# Editing a minibinder against a Nocardia cupin protein

The target, a cupin domain-containing protein from Nocardia: MSDIRRIVTGHDRSGRAIFVADGKAQSQLTRGVETTNLWLHRGAPDNSGEYADPVTAAVPLEPPVGGTVLRIVDFPPTDDGSSPDMHRTASLDYAYVIEGEIYAVLDDDSTVMHTGDVLIQRGTNHGWVNRSDRPCRVLFVLLDAEPVSPAT

The starting minibinder, 90 residues long: RDYDIELEVGDYEWKDEEEGVYVKYDPEDNQLIVELKKDEQRSTVNADAKIYEILDKDGEPLIRLEIDRDEDGNFSLDLELDLDGPYPPN

Co-folded model of the target and the binder:
Amino acid sequence: MSDIRRIVTGHDRSGRAIFVADGKAQSQLTRGVETTNLWLHRGAPDNSGEYADPVTAAVPLEPPVGGTVLRIVDFPPTDDGSSPDMHRTASLDYAYVIEGEIYAVLDDDSTVMHTGDVLIQRGTNHGWVNRSDRPCRVLFVLLDAEPVSPAT
Amino acid sequence: RDYDIELEVGDYEWKDEEEGVYVKYDPEDNQLIVELKKDEQRSTVNADAKIYEILDKDGEPLIRLEIDRDEDGNFSLDLELDLDGPYPPN
């Protein structure tokens, strides 16, 4: 997969718009999965302060309280016939397939996603399986949300 | 485990081969690369950063890298590892 260029805007001392960062995004490769965290914020964003890069440490899977996280994940081919690791987060997630294909897996159903497809994850238990022979690149935005209430 | 690491111009590599810890600087991308082979973990870090951390679920550092670069391009790095700690999966 190609490198990810991250460009960030900000303000100079006079309040005029400028570019404050432009470079290759930082990433973490763990057991074949590469995660590139691009931005995050807690609560309502504050665009008025001096630029400080919020992505200088490992970002948890979940977004900050009241906030969001933006990341790209590269999923390697890993269809060995086993079920994926299922998980959920207290978040509303937007997933956009930048390139390739991947299965979105729920408790009792699954569907394949291709380049350009969008999935809205409403706090559901889920997993991801790349059954193709090439990496799949997915853009994620996770918004902190109220936990899903247990079934009554 | 704590390491004090010096990366000098012309030899931007350091290793602890027994522990499987490797650190290098890629001048083309201006990134430090930290690899923990025993944990199947690799991080790329903007060399202009002052601090880089990977945290566990409780907010405790699994990796902490402090970065200082002098005017000649030499790095002084302070690398802290919790080698017994799990690294989070995606």
């Amino acid at each position: 997969m190609s490198d990810i260029r991250r460009i960030v805007t900000g303000h100079d001392r006079s309040g005029r718009a400028i570019f404050v960062a432009d470079g290759k995004a930082q990433s973490q490769l763990t057991r074949g999965v590469e995660t590139t965290n691009l931005w995050l914020h807690r609560g309502a964003p504050d665009n008025s302060g001096e630029y400080a890069d919020p992505v200088t440490a490992a970002v948890p899977l979940e977004p900050p309280v009241g906030g969001t996280v933006l990341r790209i994940v590269d999923f390697p081919p890993t269809d060995d016939g086993s079920s994926p690791d299922m998980h959920r987060t207290a978040s509303l997630d937007y997933a956009y397939v930048i390139e390739g294909e991947i299965y979105a897996v729920l408790d009792d159903d699954s569907t394949v996603m291709h380049t350009g497809d969008v999935l809205i994850q409403r706090g559901t238990n889920h997993g991801w399986v790349n059954r193709s022979d090439r990496p799949c690149r997915v853009l994620f935005v996770l918004l902190d949300a109220e936990p899903v209430s247990p079934a009554t | 485990r704590d390491y004090d690491i010096e990366l000098e111009v012309g030899d931007y590599e350091w290793k602890d081969e027994e522990e499987g810890v490797y650190v290098k600087y890629d001048p083309e991308d201006n990134q430090l690369i930290v690899e923990l082979k025993k944990d199947e973990q690799r991080s790329t870090v903007n060399a202009d950063a002052k601090i880089y951390e990977i945290l566990d679920k409780d907010g405790e550092p699994l990796i902490r890298l402090e970065i200082d670069r002098d005017e000649d391009g030499n790095f002084s790095l302070d690398l802290e590892l919790d080698l017994d700690g799990p690294y989070p999966p995606n």

The site centres on a target strand that pairs with the binder's fifth strand: binder E40, R42 and T44 form backbone hydrogen bonds with target R31, L29 and S27, respectively. Salt bridges join binder D29 to target K24 and binder R42 to target E34. The binder's sixth strand reaches target Q28 and A58, and its C-terminus rests against target V33.

All structures and binding effects described here are computed, not measured. Each variant is built on and compared with the baseline, the best design so far. Residues belong to the binder unless marked as the target's.

## Variant 1: K57M

K57M comes out far ahead in the prediction and becomes the baseline. Neither side chain holds a steady target contact from this loop position, but A49, E53 and Y87 gain packing against target T56, A58 and T30, respectively. Replacing the charged lysine may help indirectly, by letting the binder settle closer.

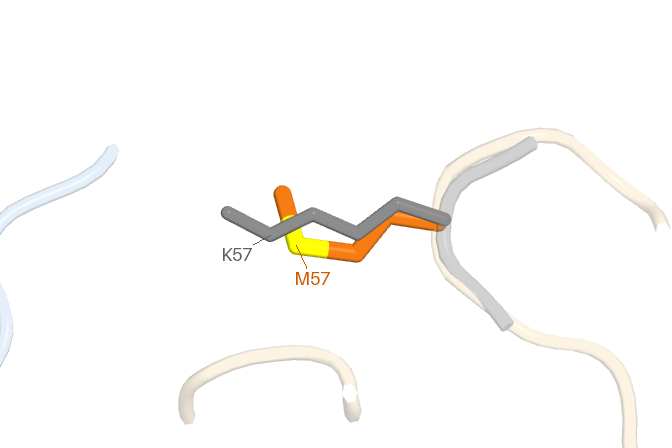
K57M, with the old binder laid onto the new pose, the old side chain gray and the new one orange; target residues, blue in close-ups, are too distant to appear. Each close-up shows one of several predicted models, with close polar atoms joined by dashes; the text goes by what most predictions agree on, which may be fewer bonds.

## Variant 2: K24E + I63L

K24E + I63L is predicted to be harmless but no improvement, so the baseline stays. These positions, in the third and seventh strands, make no lasting target contact before or after, which may explain why even a charge reversal is tolerated.

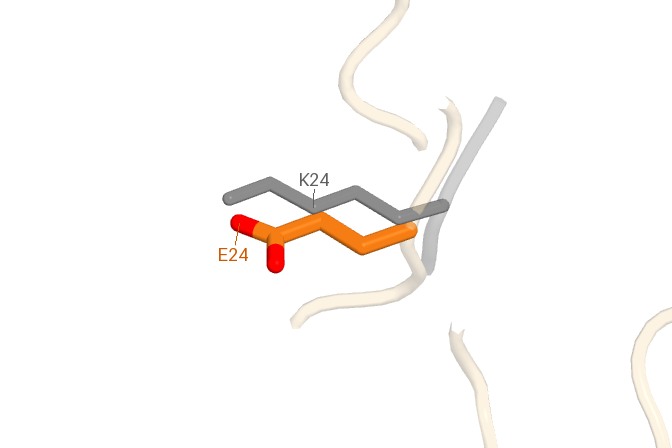
Binder edit K24E, with no target residue near enough to draw.

## Variant 3: R42V

R42V falls far behind in the prediction. Valine preserves the backbone pairing and packing with target L29, but cannot form the salt bridge to target E34. Arginine's charge or reach probably supplies something that strand pairing alone does not.

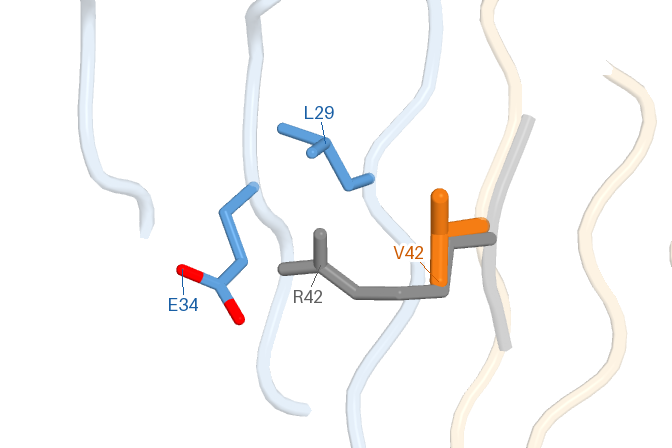
R42V beside target L29 and E34.

## Variant 4: T44G

T44G is predicted to be very harmful. Threonine hydrogen-bonds to target S27 through both backbone and side chain, whereas the glycine variant cannot be placed reliably on the target. Glycine's flexibility plausibly destabilizes the pairing strand.

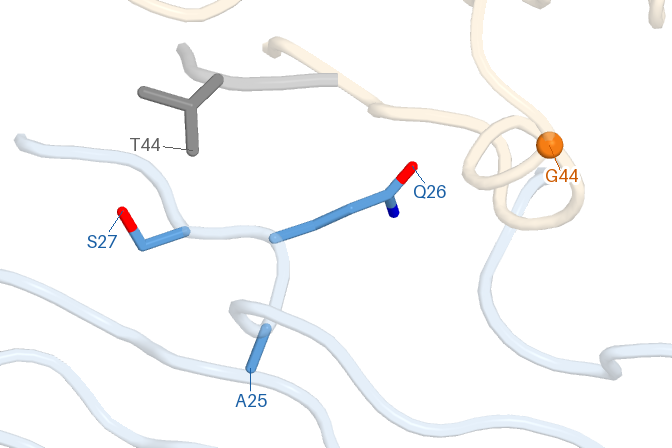
T44G laid onto the earlier design's pose, near target A25, Q26 and S27.

## Variant 5: D29E + E40A

The prediction puts D29E + E40A far behind. The longer acid at loop position 29 still lies against target K24, but loses their salt bridge and sits near the negative charge of target D3. Alanine at 40 gives up the backbone bond to target R31. Either change could contribute.

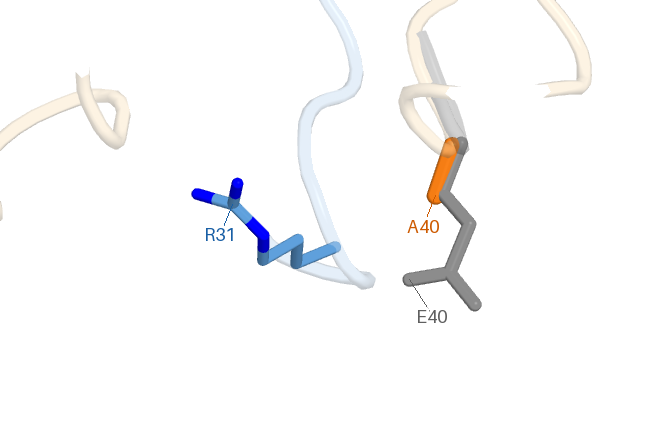
E40A beside target R31.

## Variant 6: R42Y + T44N + N90L

R42Y + T44N + N90L is predicted to do great harm, and no dependable bound arrangement emerges. In the baseline, R42 bridges to target E34, T44 bonds to target S27, and N90 contacts target F75 and H87. With all these attachment points altered together, the cause cannot be isolated.

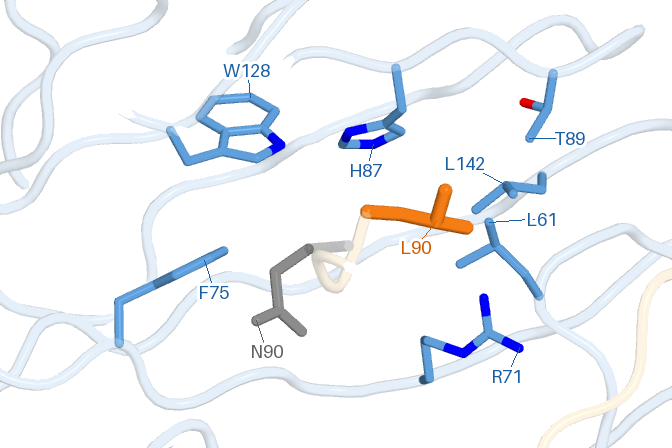
N90L among target residues including R71, F75, H87 and W128.

## Variant 7: K37L + T44S + I63L

K37L + T44S + I63L comes out ahead in the prediction, and all three edits enter the baseline. Serine keeps the backbone pairing with target S27 without threonine's side-chain bonds, while positions 37 and 63 still lack steady target contacts. P89 gains packing on target L61. R42 loses its salt bridge to target E34, so that bridge alone may not explain arginine's advantage over valine. No single edit can take the credit.

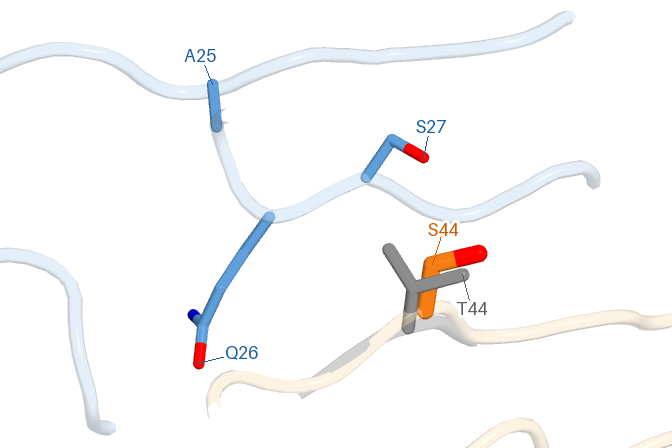
T44S alongside target A25, Q26 and S27.

## Variant 8: S44Y + L55F

S44Y + L55F trails far behind in the prediction. Tyrosine retains the backbone bond to target S27, and phenylalanine extends the packing at 55 from target A58 to V59 and P60. However, P89 and N90 lose their hold on target L61 and V33, respectively. The bulky rings may shift the binder at its tail's expense.

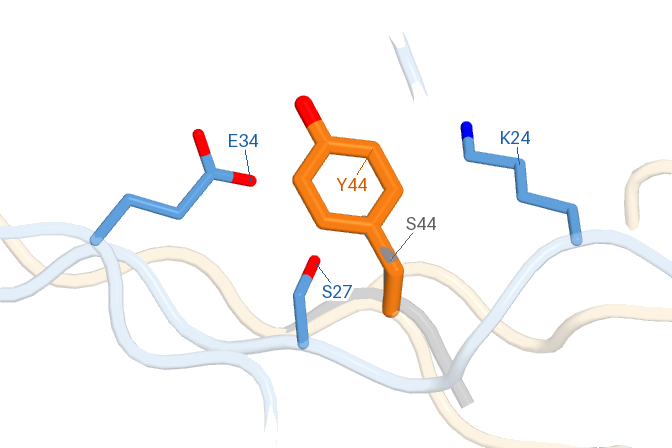
S44Y with target K24, S27 and E34.

## Variant 9: S44E + I54V

S44E + I54V comes out about level in the prediction and is not carried forward. Glutamate keeps the strand pairing and adds a hydrogen bond to target S27 and a salt bridge to target K24, but repulsion from nearby target E34 may cancel these gains. Valine at 54 meets target Q28 as isoleucine does.

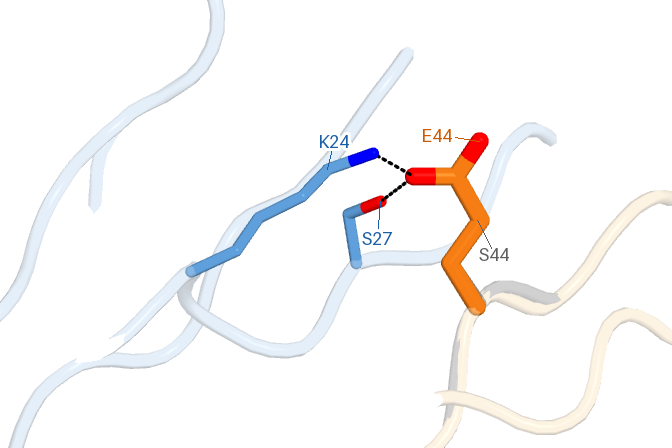
S44E with target K24 and S27.

## Variant 10: E40D + Q41F + S44I

Together, E40D + Q41F + S44I are predicted to be strongly harmful. Aspartate keeps the backbone bond to target R31 but loses the packing. Phenylalanine trades glutamine's hydrogen bonds to target L29 and T30 for packing on the latter, and isoleucine no longer pairs with target S27. Although R42 regains its salt bridge, the strand appears less well seated.

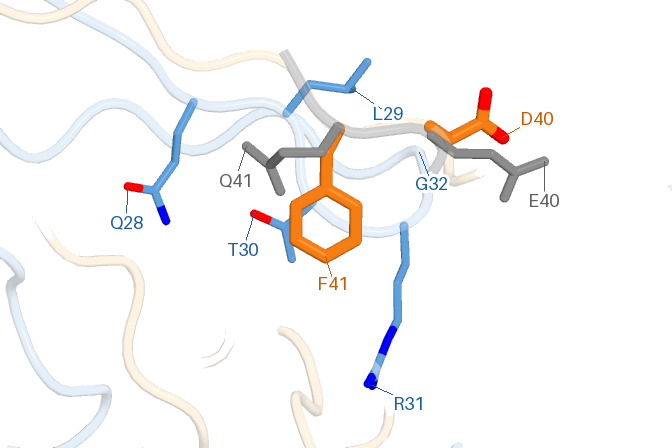
E40D and Q41F along target Q28 through G32.

## Variant 11: E40A + S43L

E40A + S43L is predicted to be helpful, and the pair joins the baseline. Where serine only grazes the target, leucine packs against target Q28. Y52 also gains packing there, I51 meets target A57, and R42 recovers its bridge to target E34. Position 40 loses its contacts with target R31, and Y87 and P89 shed some packing.

Better burial of target Q28 may outweigh these losses, though neither edit is tested alone. E40A is evidently tolerable here, which casts some suspicion on D29E in variant 5.

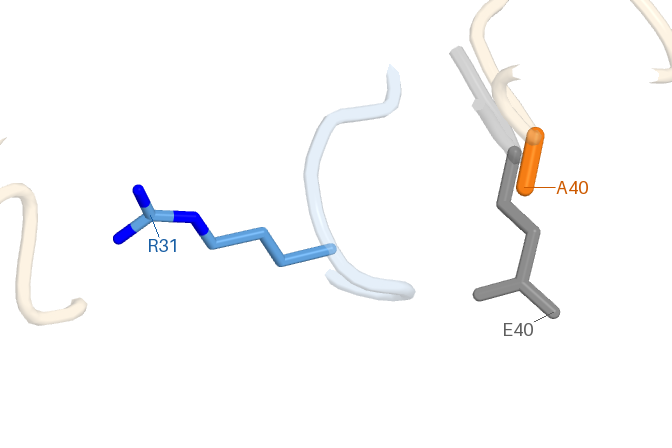
E40A near target R31.

## Variant 12: A49V

A49V comes out behind in the prediction. In this loop, alanine merely brushes target Q26, while valine packs on target T56. A40 and P89 gain contacts, but I51 and Y52 lose packing and E53 loses its backbone bond to target T56. The branched side chain may nudge the sixth strand out of place.

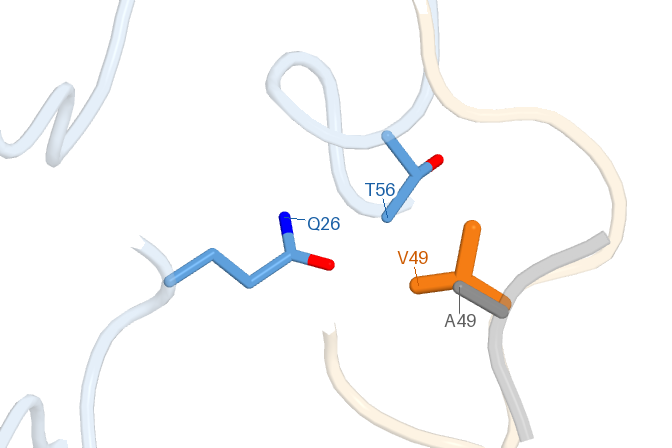
A49V with target Q26 and T56.

## Variant 13: A49P + Y52F + L55I

The predicted harm from A49P + Y52F + L55I is large. Without tyrosine's hydroxyl, position 52 loses its hydrogen bond to target Q28, and its packing fades too. Isoleucine at 55 contacts target A58 and P60 but lacks leucine's backbone bond to target V59, while proline at 49 makes no stable contact. Together, the edits seem to loosen the sixth strand.

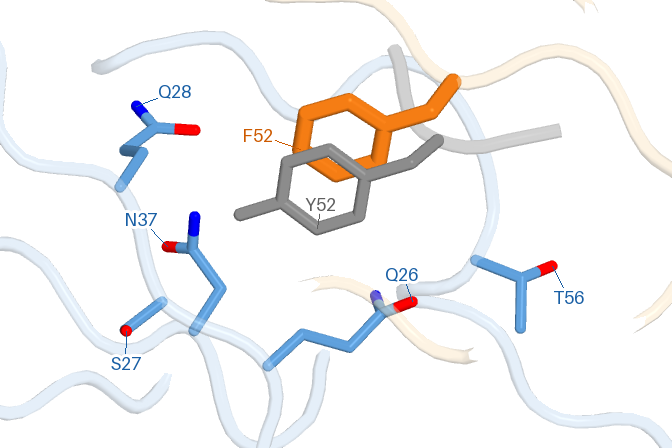
Y52F among target Q26, S27, Q28, N37 and T56.

## Variant 14: D29M + R42E + P86N

D29M + R42E + P86N lands far behind in the prediction, with no trustworthy placement on the target. Glutamate at 42 would put a negative charge by target E34, arginine's salt-bridge partner. Repulsion is plausible, but the edits also replace D29, which lies against target K24, and P86, which skims target R31.

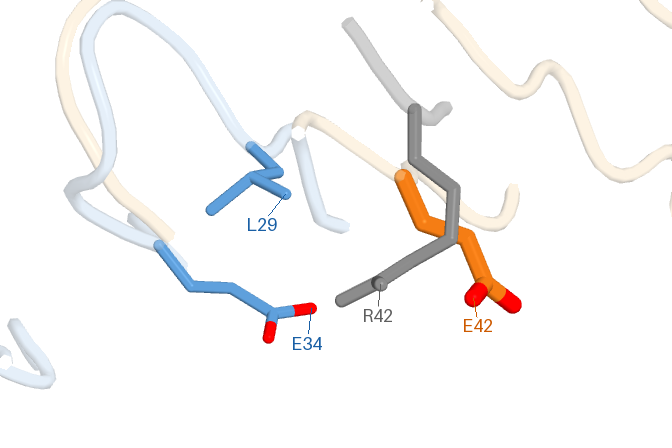
R42E laid onto the earlier design's pose, beside target L29 and E34.

## Variant 15: I51L + L83Q

I51L + L83Q is predicted to be highly harmful. Leucine at 51 loses isoleucine's packing on target A57, and neighbouring Y52 and E53 also lose contacts. Glutamine at loop position 83 drops the backbone hydrogen bond to target R31, although A40 gains one. Side-chain shape may help position the backbone at either site.

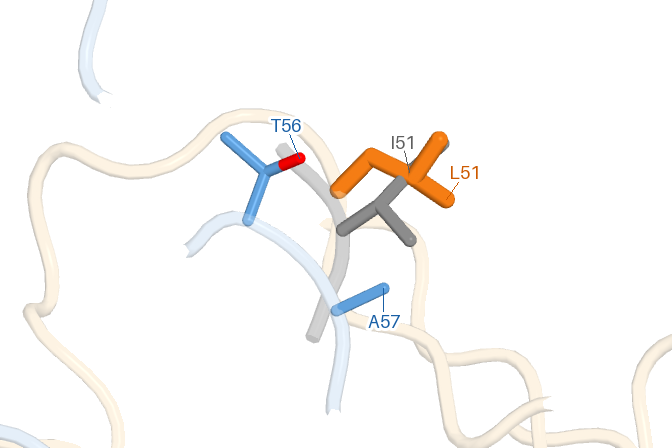
I51L next to target T56 and A57.

## Variant 16: I54V + P89Y

In the prediction, I54V + P89Y falls behind. The shorter valine keeps contact with target Q28 but not V59. Tyrosine exchanges proline's hydrophobic packing on target V33 and F75 for contacts with target H87, and residues 51 to 53 lose contacts. Since I54V is tolerated in variant 9, P89Y is the likelier cause, though the baselines differ.

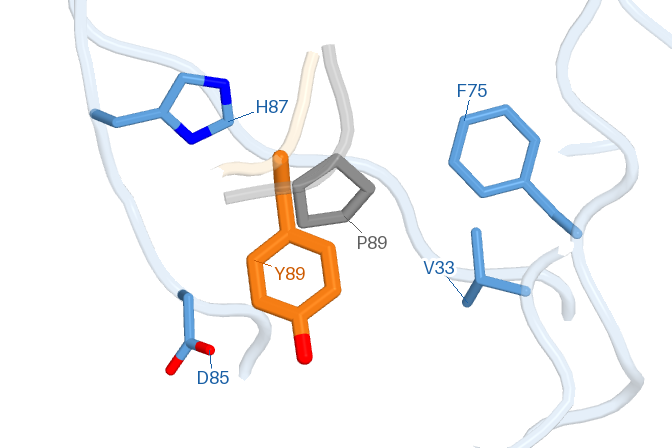
P89Y with target V33, F75, D85 and H87.

## Variant 17: L62M + P86E + P88L

L62M + P86E + P88L is predicted to be harmful. Positions 62 and 86 remain at the fringe, near target R31. Leucine at 88 keeps the packing on target D85 and H87 but loses target L61, and the sixth strand again sheds contacts. Removing two prolines may leave the tail too flexible.

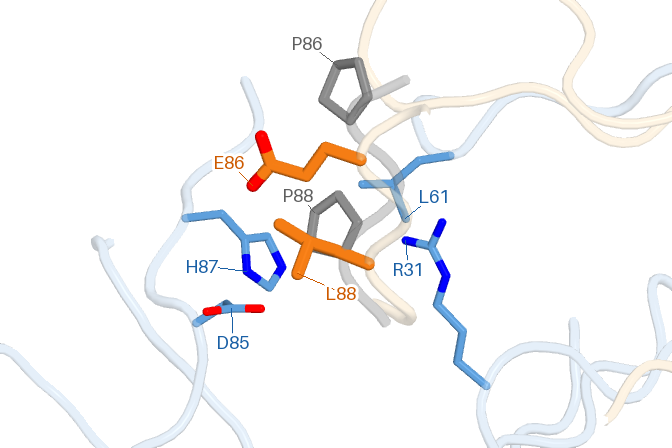
P88L and P86E with target R31, L61, D85 and H87.

## Variant 18: S44I + D56S + P88Y

S44I + D56S + P88Y comes out far behind in the prediction. Isoleucine keeps the pairing with target S27 this time, and position 56 has no steady contact either way. Tyrosine at 88, like leucine, loses target L61, while Q31 and Q41 lose hydrogen bonds to target A25 and T30. The contacts do not reveal which edit costs most.

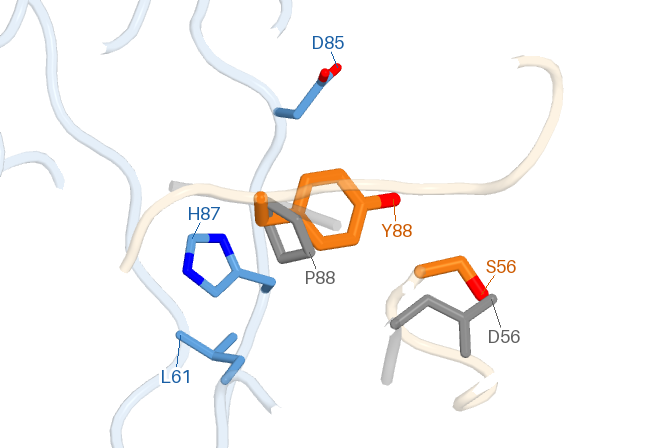
P88Y and D56S with target L61, D85 and H87.

## What this target wants from a binder

The best design is variant 11, which carries K37L + E40A + S43L + T44S + K57M + I63L and comes out far ahead of the start in the prediction, with a confidently modelled interface.

Its sequence: RDYDIELEVGDYEWKDEEEGVYVKYDPEDNQLIVELLKDAQRLSVNADAKIYEILDMDGEPLLRLEIDRDEDGNFSLDLELDLDGPYPPN

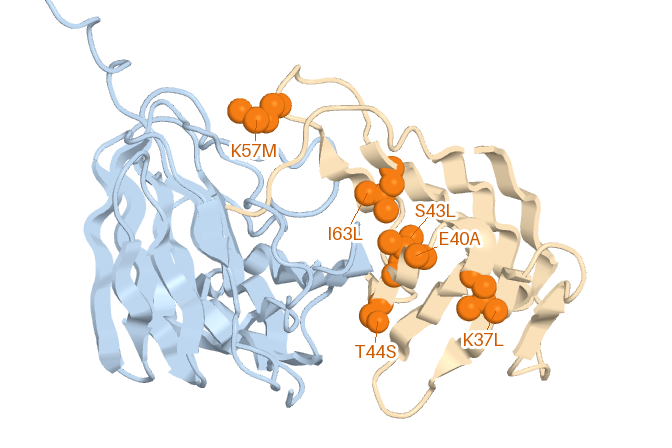
The whole final complex, with the target pale blue, the binder pale orange, and side chains that differ from the start as orange spheres.

The predictions favor a binder strand paired with target S27 and L29. Along it, they prefer polar Q41 to hydrogen-bond with target T30, long, positive R42 facing target E34, and hydrophobic L43 against target Q28. Serine or threonine suits position 44, and glutamate appears tolerable. Glycine is strongly disfavored there, while asparagine, tyrosine and isoleucine occur only in combinations that fall far behind.

The favored sixth strand lies along target T56 to V59, held by backbone bonds from E53 and L55, hydrophobic packing from I51, I54 and L55, and the ring and hydroxyl of Y52 at target Q28. In the flanking loops, the predictions prefer a small alanine at 49 and methionine over lysine at 57, where it finally rests on target L61.

In the tail, they favor keeping the compact, rigid prolines, P88 against target L61 and P89 against target V33 and F75, flanked by the hydrogen-bonding Y87 and N90. Across the interface, they argue against added bulk that wins a local contact at the cost of neighbouring packing or backbone pairing.